Reading a nanobody interface with a WYL domain, mutation by mutation

The starting design is a nanobody that sits mainly against the beta strands and adjoining loops of a WYL domain-containing protein from Companilactobacillus. All structures and outcomes here are computed predictions, with no binding measured.

Target sequence: MQKIQNDYEKNYHDIKFECTLTKLGVELFYKNNYPNMYLKKVNKVYYLYGGYNQEEFDYMVQYLITLGNNVKINYPQELKDAYLAELKRIIAQY

Starting nanobody: QVQLVESGGGLVQAGGSLRLSCAASGITIRRLTMAWYRQDPGKQRALVARIYDNGFPLYDDSVKGRFTISRDNAKNTVHLQMNSLKPEDTAVYYCNADDDDVDEDYWGQGTQVTVSS

The two are predicted to dock like this:
């Protein structure tokens, strides 16, 4: 765990993402944040942005699911597609 | 008075390169989020690339790998290196600066980029 976290912080966040958050989404992020993610307000809109690597991809999708309807994925398309596919799988349980 | 002035646009053949520059005056860009937008006739401006105040760049999927945004806080400038240009990249390109501290947004006058086949 510590070694993976140290490598994570040093070298391995080359896939860039950006999401729009609701105000509640910002509060949820502060309660349970994820490494290499940053918040900035741009043109009165809250953006969550940062980097991840391919090994983190599934964890990244699951984290964004925890934000519920308080997140909109802007980039990259691959992340958006995976997030939507996970929502479809969740819906299929009912 | 805050002013953003774009330069570097022009006519180029497909496959070519251009480097857009945006010079800011009346404001220091160090703490600002800077961006390049494009506008096609009859459409709203669309994000091409953004660079956050911490230097983190973000690209629209259509330009990723071909365009590079950069900032030079010492010279108070932002650049967009545009490589492997396609006719679809033809548009007016605008520099944008956002000051979160005062909820202000600034725009340049735009520079035309035309890519011929």
């Amino acid at each position: 765990m510590q070694k993976i976290q140290n490598d994570y912080e040093k070298n391995y966040h080359d896939i860039k993402f950006e999401c729009t958050l609701t105000k509640l989404g910002v509060e949820l992020f502060y309660k349970n944040n994820y490494p290499n993610m940053y918040l900035k307000k741009v043109n009165k809109v809250y953006y969550l942005y940062g980097g991840y690597n391919q090994e983190e991809f599934d964890y990244m999708v699951q984290y964004l699911i925890t934000l519920g309807n308080n997140v909109k994925i802007n980039y990259p398309q691959e992340l958006k597609d995976a997030y939507l596919a996970e929502l479809k799988r969740i819906i299929a349980q009912y | 008075q805050v002013q953003l002035v774009e330069s570097g646009g022009g006519l180029v053949q497909a496959g070519g390169s251009l480097r857009l520059s945006c010079a800011a005056s009346g404001i220091t860009i160090r703490r600002l989020t800077m961006a390049w937008y494009r506008q096609d006739p009859g459409k709203q401006r669309a994000l091409v690339a953004r660079i956050y105040d911490n230097g983190f760049p973000l690209y629209d999927d259509s330009v990723k790998g071909r365009f590079t945004i950069s900032r030079d806080n010492a010279k108070n400038t932002v650049h967009l290196q545009m490589n492997s240009l396609k006719p679809e990249d033809t548009a007016v390109y605008y520099c944008n600066a956002d000051d979160d501290d005062v909820d202000e947004d600034y725009w340049g006058q735009g520079t035309q980029v035309t890519v011929s086949s």

Residues are numbered sequentially along each chain, without an antibody numbering scheme. The binder's CDR2 lies over the target's Lys16, Glu18, Lys40 and Tyr49, while CDR3 follows the target from Lys41 to Lys44. Thr33 in CDR1 rests on the target's Val42, and framework residues reach the target's Tyr75 and Gln77. Each candidate is made from, and compared with, the best design so far, called the parent.

1. What does Tyr52Leu in CDR2 do? Prediction: Computed binding goes down sharply. Tyr52 hydrogen-bonds to the target's Glu18 and lies against its Lys40 and Tyr49. Leucine has neither the hydroxyl nor the flat ring, which may be why the model cannot place this candidate reliably.

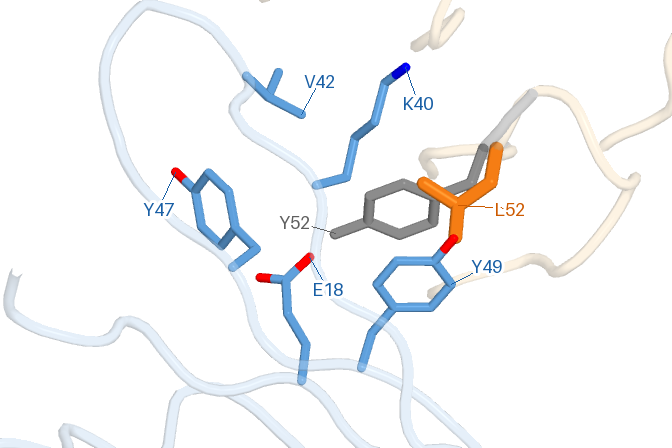
Tyr52Leu, overlaid on the parent's pose near the target's Glu18, Lys40 and Tyr49, with the old side chain gray, the new one orange and target residues blue. In every panel, a dashed line is a polar contact in that particular model; some don't hold up in repeat predictions, and the text doesn't count them.

2. How does Tyr52Phe fare alongside Pro57Ile, also in CDR2? Prediction: The candidate is a much poorer predicted binder. Phe52 meets the target's Val42 and Tyr49 but gives up the Glu18 hydrogen bond, and Ile57 only grazes the target's Lys16, where proline rested. New contacts with the target's Asn43 do not compensate. The missing hydroxyl is a plausible cause, though losing proline's rigidity could also matter.

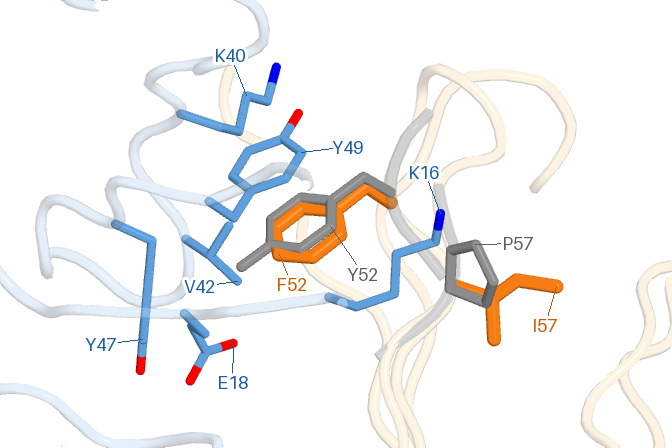
Tyr52Phe and Pro57Ile with the target's Lys16, Glu18, Val42 and Tyr49.

3. What about Tyr52His with Leu58Ile in CDR2? Prediction: The predicted effect is strongly negative. No dependable pose emerges. Histidine can form hydrogen bonds but is shorter than tyrosine, so it may not reach the target's Glu18. Leu58, which covers the target's Lys16, Phe17, Glu18 and Tyr75, changes too, so the two effects cannot be separated here.

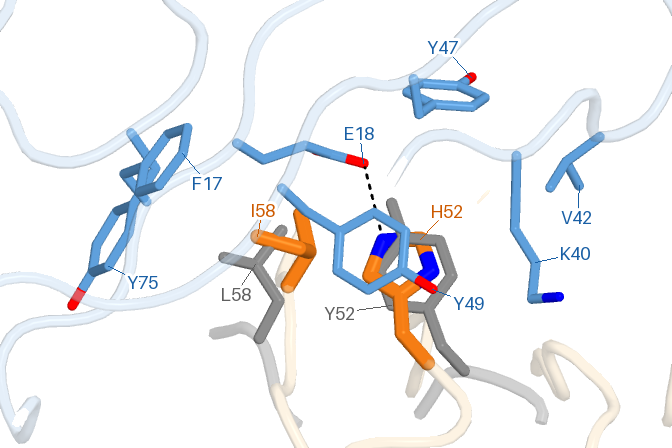
Tyr52His and Leu58Ile with the target's Glu18, Tyr49 and Tyr75.

4. What happens with Asp98Gln and Asp103Gly in CDR3? Prediction: Computed binding falls a long way. In the parent, Asp98 touches the target's Val42 and hydrogen-bonds to its Asn43 backbone, while Asp103 forms a salt bridge with the target's Lys41 and leans on Lys44. The candidate's placement is uncertain. Removing negative charge beside these lysines probably hurts, and glycine may loosen the loop.

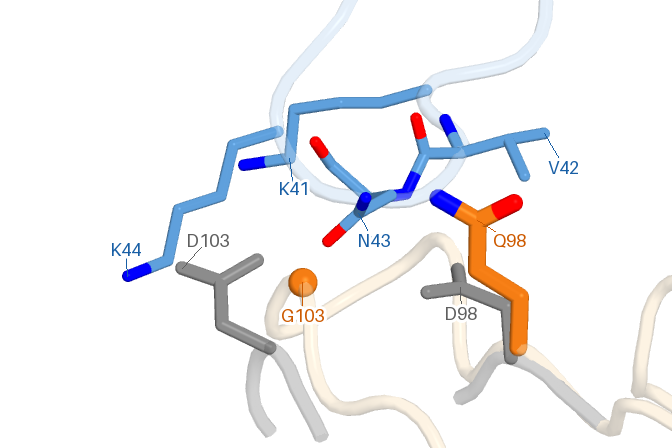
Asp98Gln and Asp103Gly, overlaid on the parent's pose near the target's Lys41, Val42, Asn43 and Lys44.

5. How do Met34Leu in CDR1 and Asp105Gln in CDR3 fare? Prediction: This is a better predicted binder. Asp105 only brushes the target's Asn43, whereas the longer, neutral glutamine settles against it. Neither residue at 34 makes a lasting target contact, so any effect there is presumably indirect. Either mutation could be responsible, and both pass into the new parent.

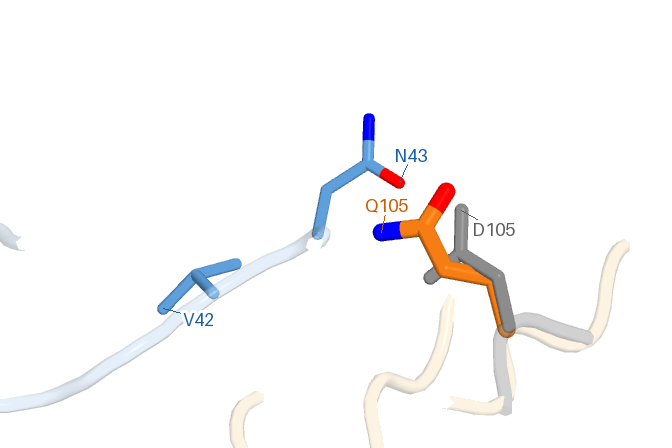
Asp105Gln with the target's Val42 and Asn43.

6. What follows from Thr33Asp in CDR1 with Asp100Ser in CDR3? Prediction: The predicted effect is large and negative. In this parent, Thr33 rests on the target's Val42, and Asp100 pairs with the target's Lys40 while touching Lys41. The candidate has no trustworthy pose. A charge beside a hydrophobic valine and the loss of a salt bridge are both plausible costs.

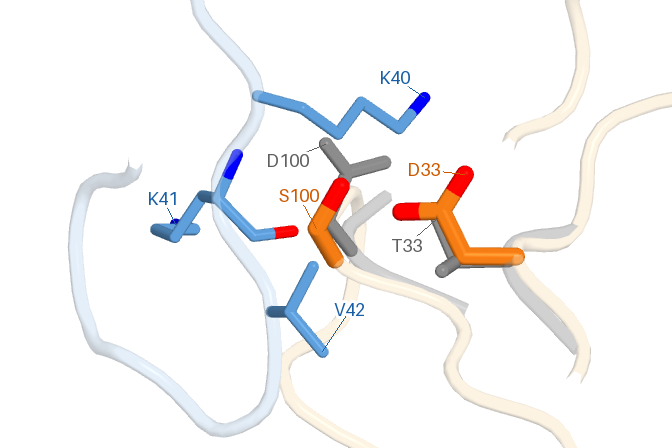
Thr33Asp and Asp100Ser, overlaid on the parent's pose near the target's Lys40, Lys41 and Val42.

7. What do Asn54Glu in CDR2 and Gln105Ser do together? Prediction: Computed binding drops steeply. Glu54 keeps asparagine's hydrogen bond to the target's Tyr49, but the short Ser105 hardly reaches the target's Asn43. Elsewhere, Asp103 gains a salt bridge to the target's Lys44, while Asp100 loses its bridge to Lys40 and Pro57 leaves Lys16. These shifts do not single out either mutation.

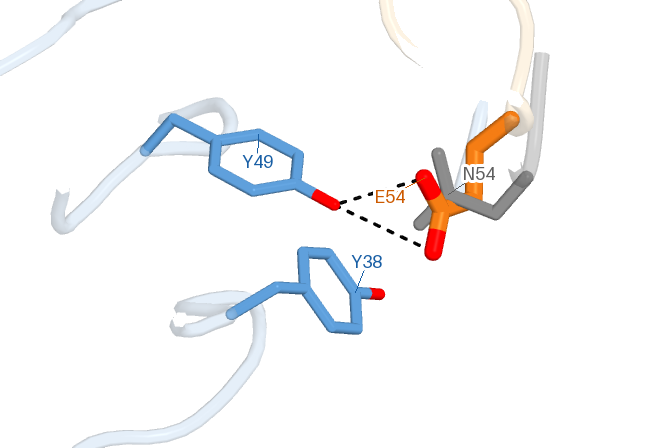
Asn54Glu with the target's Tyr38 and Tyr49.

8. What does Thr33Leu do alone? Prediction: It makes a far poorer predicted binder. Leucine might seem a natural partner for the target's Val42, yet the model finds no convincing placement. The site may need threonine's compact, branched shape or its hydroxyl.

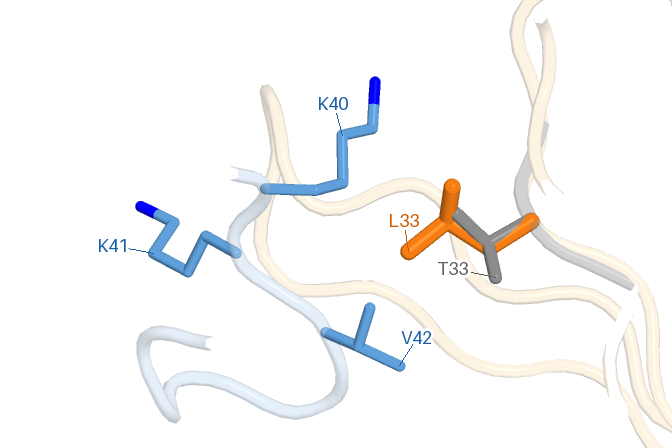
Thr33Leu, overlaid on the parent's pose near the target's Lys40, Lys41 and Val42.

9. What is the effect of Arg31Tyr in CDR1? Prediction: Computed binding stays about level. Arginine and tyrosine both merely skim the target's Lys40, which suggests that this position lies at the rim of the interface. The parent keeps Arg31.

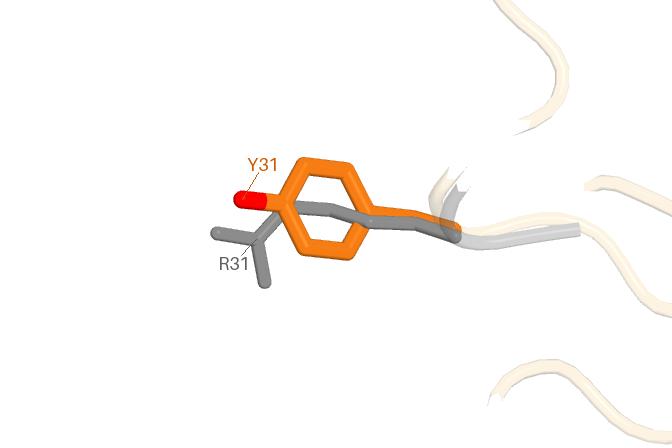
Arg31Tyr, with no target residue close enough to draw.

10. How does Leu58Ile fare by itself? Prediction: The predicted effect is positive. Ile58 stays against the target's Glu18 and Tyr75 but lets go of Lys16 and Phe17, while the binder's Arg50 gains contact with the target's Tyr47. Branching nearer the backbone may suit this strand, although the contacts alone do not explain the gain. Ile58 is carried forward, and His52 becomes the likelier problem in candidate 3.

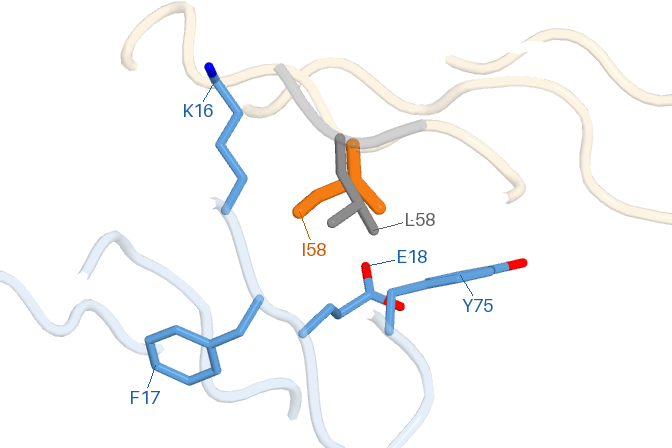
Leu58Ile with the target's Lys16, Phe17, Glu18 and Tyr75.

11. What comes of Arg31Asp with Phe56Ile in CDR2? Prediction: Computed binding goes up. Phe56 lies on the target's Lys16, Tyr49 and Gly50, whereas Ile56 nestles against Tyr38 and Tyr49. The binder's Ile58 regains the target's Lys16 and Asp61 settles against its Pro76 and Gln77, though the Arg50 contact with Tyr47 and the Pro57 contact with Lys16 lapse. Asp31 remains peripheral, but its charge may suit the target's nearby Lys40. Both mutations join the parent.

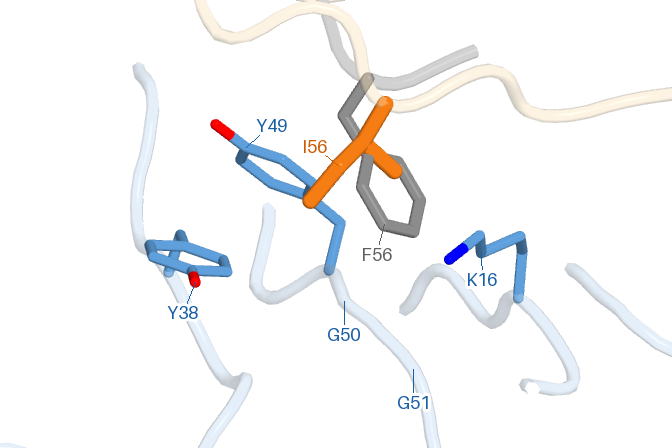
Phe56Ile with the target's Lys16, Tyr38, Tyr49 and Gly50.

12. What does Arg50Tyr in CDR2 do? Prediction: The result is a much poorer predicted binder. Arg50 forms a salt bridge with the target's Glu18, which neutral tyrosine cannot reproduce. The candidate's pose is unreliable, suggesting that this charge pair helps anchor the nanobody.

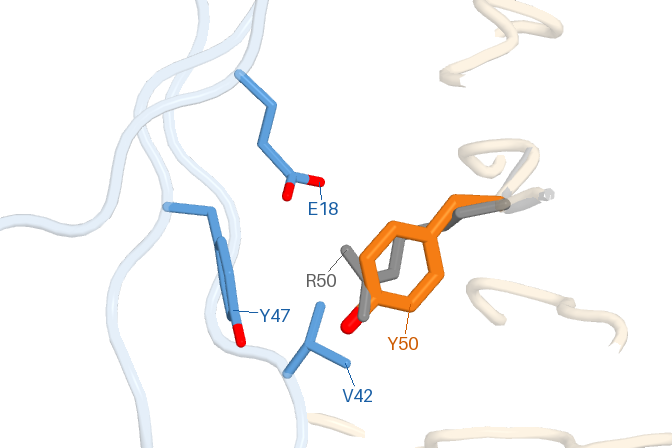
Arg50Tyr, overlaid on the parent's pose near the target's Glu18, Val42 and Tyr47.

13. What about Val102Thr and Gln105Asp in CDR3? Prediction: The predicted effect is roughly neutral. Position 102 has no consistent target contact either way, and Asp105 now meets the target's Asn43 as glutamine does. This casts doubt on Gln105 as the source of candidate 5's gain. Neither mutation is kept.

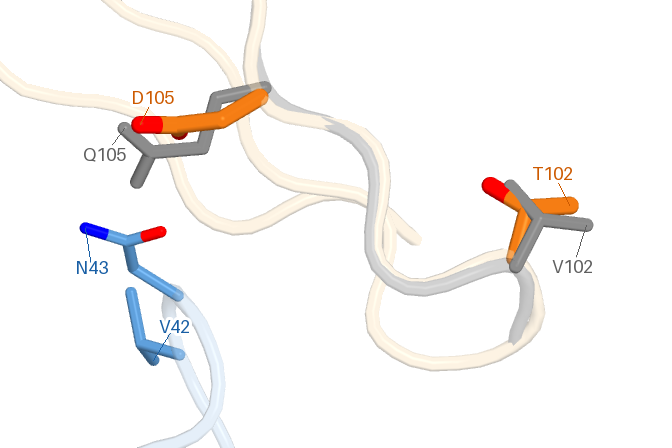
Val102Thr and Gln105Asp with the target's Val42 and Asn43.

14. What happens with Glu104Lys in CDR3? Prediction: Computed binding is essentially unchanged, and the parent stands. Neither side chain engages the target persistently. Tolerance of this charge reversal suggests that specific pairings matter more than the loop's overall charge.

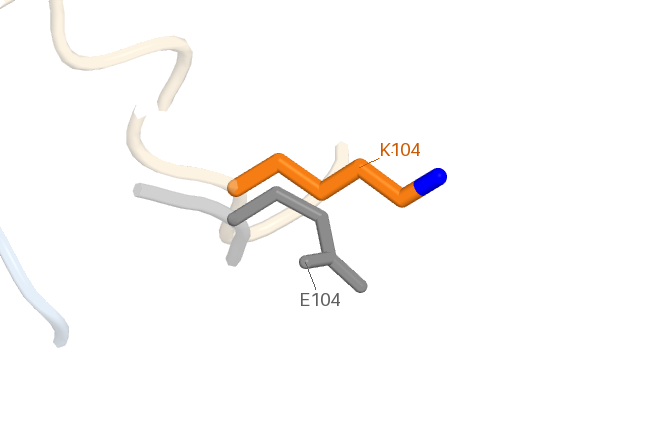
Glu104Lys, with no target residue near enough to show.

15. How do Arg50Val and Asp100Trp fare together? Prediction: Computed binding goes down heavily. Hydrophobic residues replace the salt-bridge partners of the target's Glu18 and Lys40, and the model cannot settle on a pose. Either loss could be enough, and tryptophan's bulk may add to the cost.

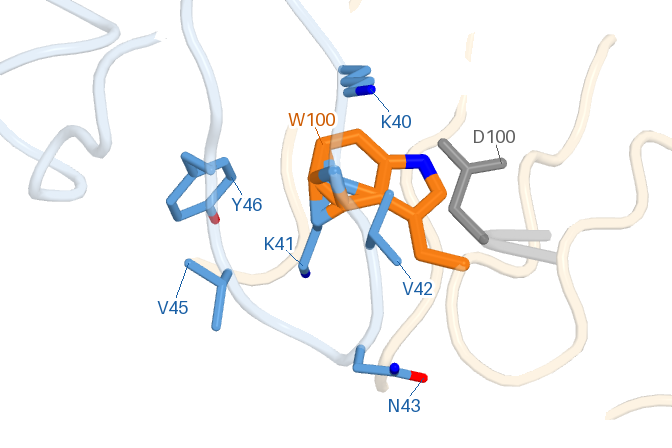
Asp100Trp with the target's Lys40, Lys41, Val42 and Asn43.

16. What do Tyr59Phe in CDR2 and Asp103Glu do? Prediction: Their predicted effect is strongly negative. Tyr59's faint contact with the target's Tyr75 disappears. Glu103 keeps the negative charge but no longer holds the target's Lys41 or Lys44. Side-chain length may therefore matter at 103, though the mutation at 59 could contribute.

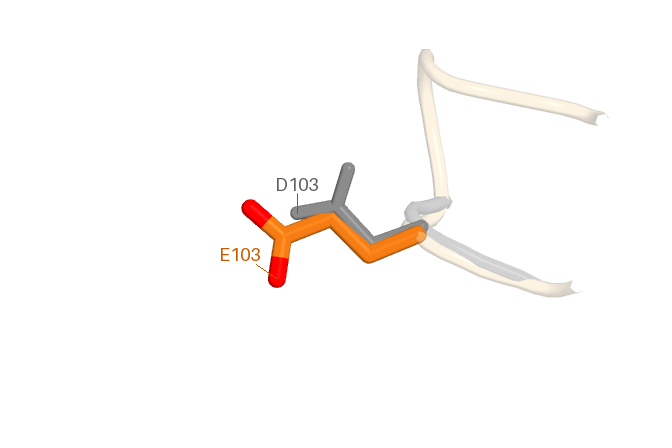
Asp103Glu, with the parent overlaid on the candidate's pose and no target residue close enough to draw.

17. What results from Ile56Phe with Gln105Asp? Prediction: This candidate is a poorer predicted binder. Phe56 returns to the target's Lys16, Tyr49 and Gly50 and abandons Tyr38, while Asp105 keeps the Asn43 contact. Arg50 and Pro57 recover their earlier contacts, without offsetting the loss. Because Gln105Asp is tolerated in candidate 13, the likelier cause is losing isoleucine's fit against the target's tyrosines.

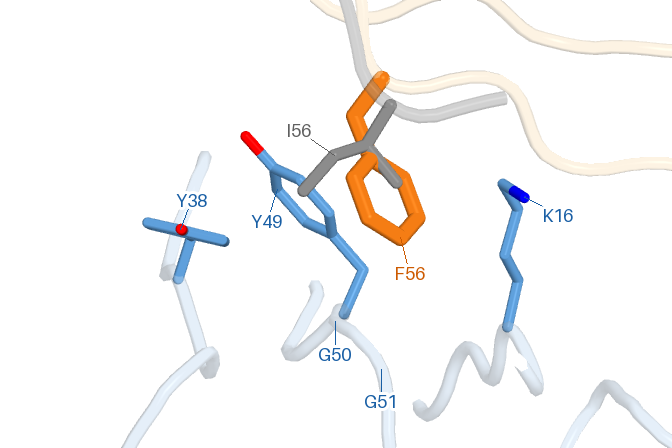
Ile56Phe with the target's Lys16, Tyr38, Tyr49 and Gly50.

18. How does Thr33Phe fare with Asp100Glu? Prediction: Computed binding declines severely. The candidate cannot be positioned with confidence. Phenylalanine may crowd the target's Val42, and the longer glutamate may misalign the salt bridge to the target's Lys40. Since Thr33Leu alone is so costly, the blame need not fall on Glu100.

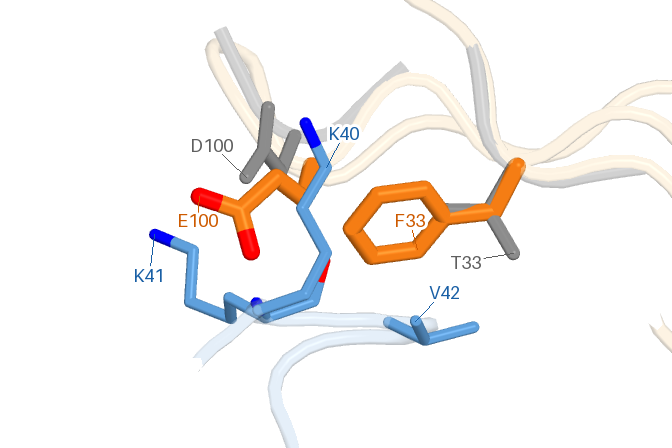
Thr33Phe and Asp100Glu, overlaid on the parent's pose near the target's Lys40, Lys41 and Val42.

19. What do Tyr52Trp and Gln105Asp do together? Prediction: They give a far poorer predicted binder. Trp52 keeps a hydrogen bond to the target's Glu18 and spreads onto its Val42 and Tyr47, and Ile56 gains the target's Lys16. However, the binder's Thr33 loses the target's Val42, Asn54 loses Tyr49, and Asp105 only grazes Asn43. The larger ring probably displaces its neighbours, so a hydrogen bond at 52 appears insufficient without the right size.

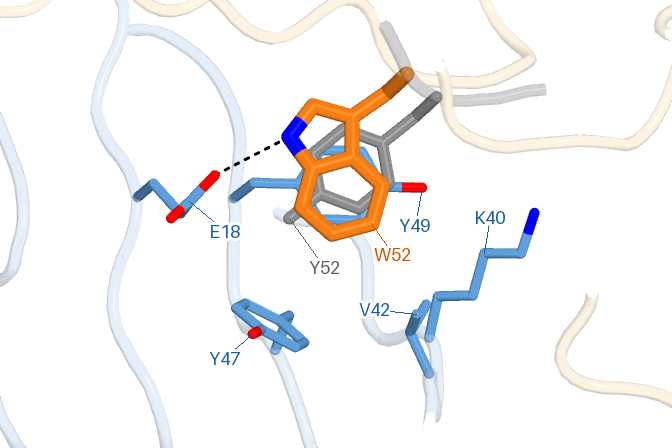
Tyr52Trp with the target's Glu18, Lys40, Val42, Tyr47 and Tyr49.

The best design overall is candidate 11, a far better predicted binder than the start, with a confidently modelled interface. It carries Arg31Asp, Met34Leu, Phe56Ile, Leu58Ile and Asp105Gln.

Final nanobody: QVQLVESGGGLVQAGGSLRLSCAASGITIRDLTLAWYRQDPGKQRALVARIYDNGIPIYDDSVKGRFTISRDNAKNTVHLQMNSLKPEDTAVYYCNADDDDVDEQYWGQGTQVTVSS

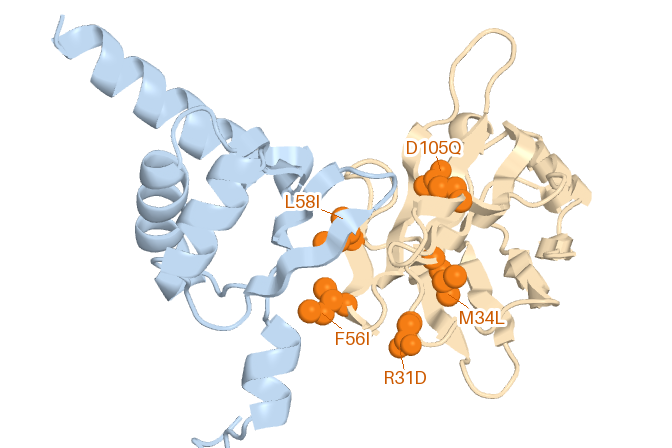
The final complex, with the target pale blue, the binder pale orange and side chains that differ from the start as orange spheres.

What does this target want from a binder? The predictions favor a CDR2 that meets the target's Glu18 with both a positive Arg50 and the hydroxyl of Tyr52, whose ring also fits against the target's Lys40 and Tyr49. They favor isoleucine at 58, beside the target's Glu18 and Tyr75, and probably at 56, against its Tyr38 and Tyr49. Compact Thr33 suits the target's Val42.

The predictions also favor keeping Asp98, Asp100 and Asp103 along the target's lysine-rich stretch from Lys40 to Lys44, although each is changed only in combination. The binder's Asp53 salt bridge and its framework contacts through Leu47, Asp60 and Asp61 persist but are untested. Binder positions 31, 102 and 104 appear more forgiving, and 105 accepts glutamine or aspartate. The changes to avoid are added bulk at 33, a different size or a missing hydroxyl at 52, and the removal of charges that pair directly with the target.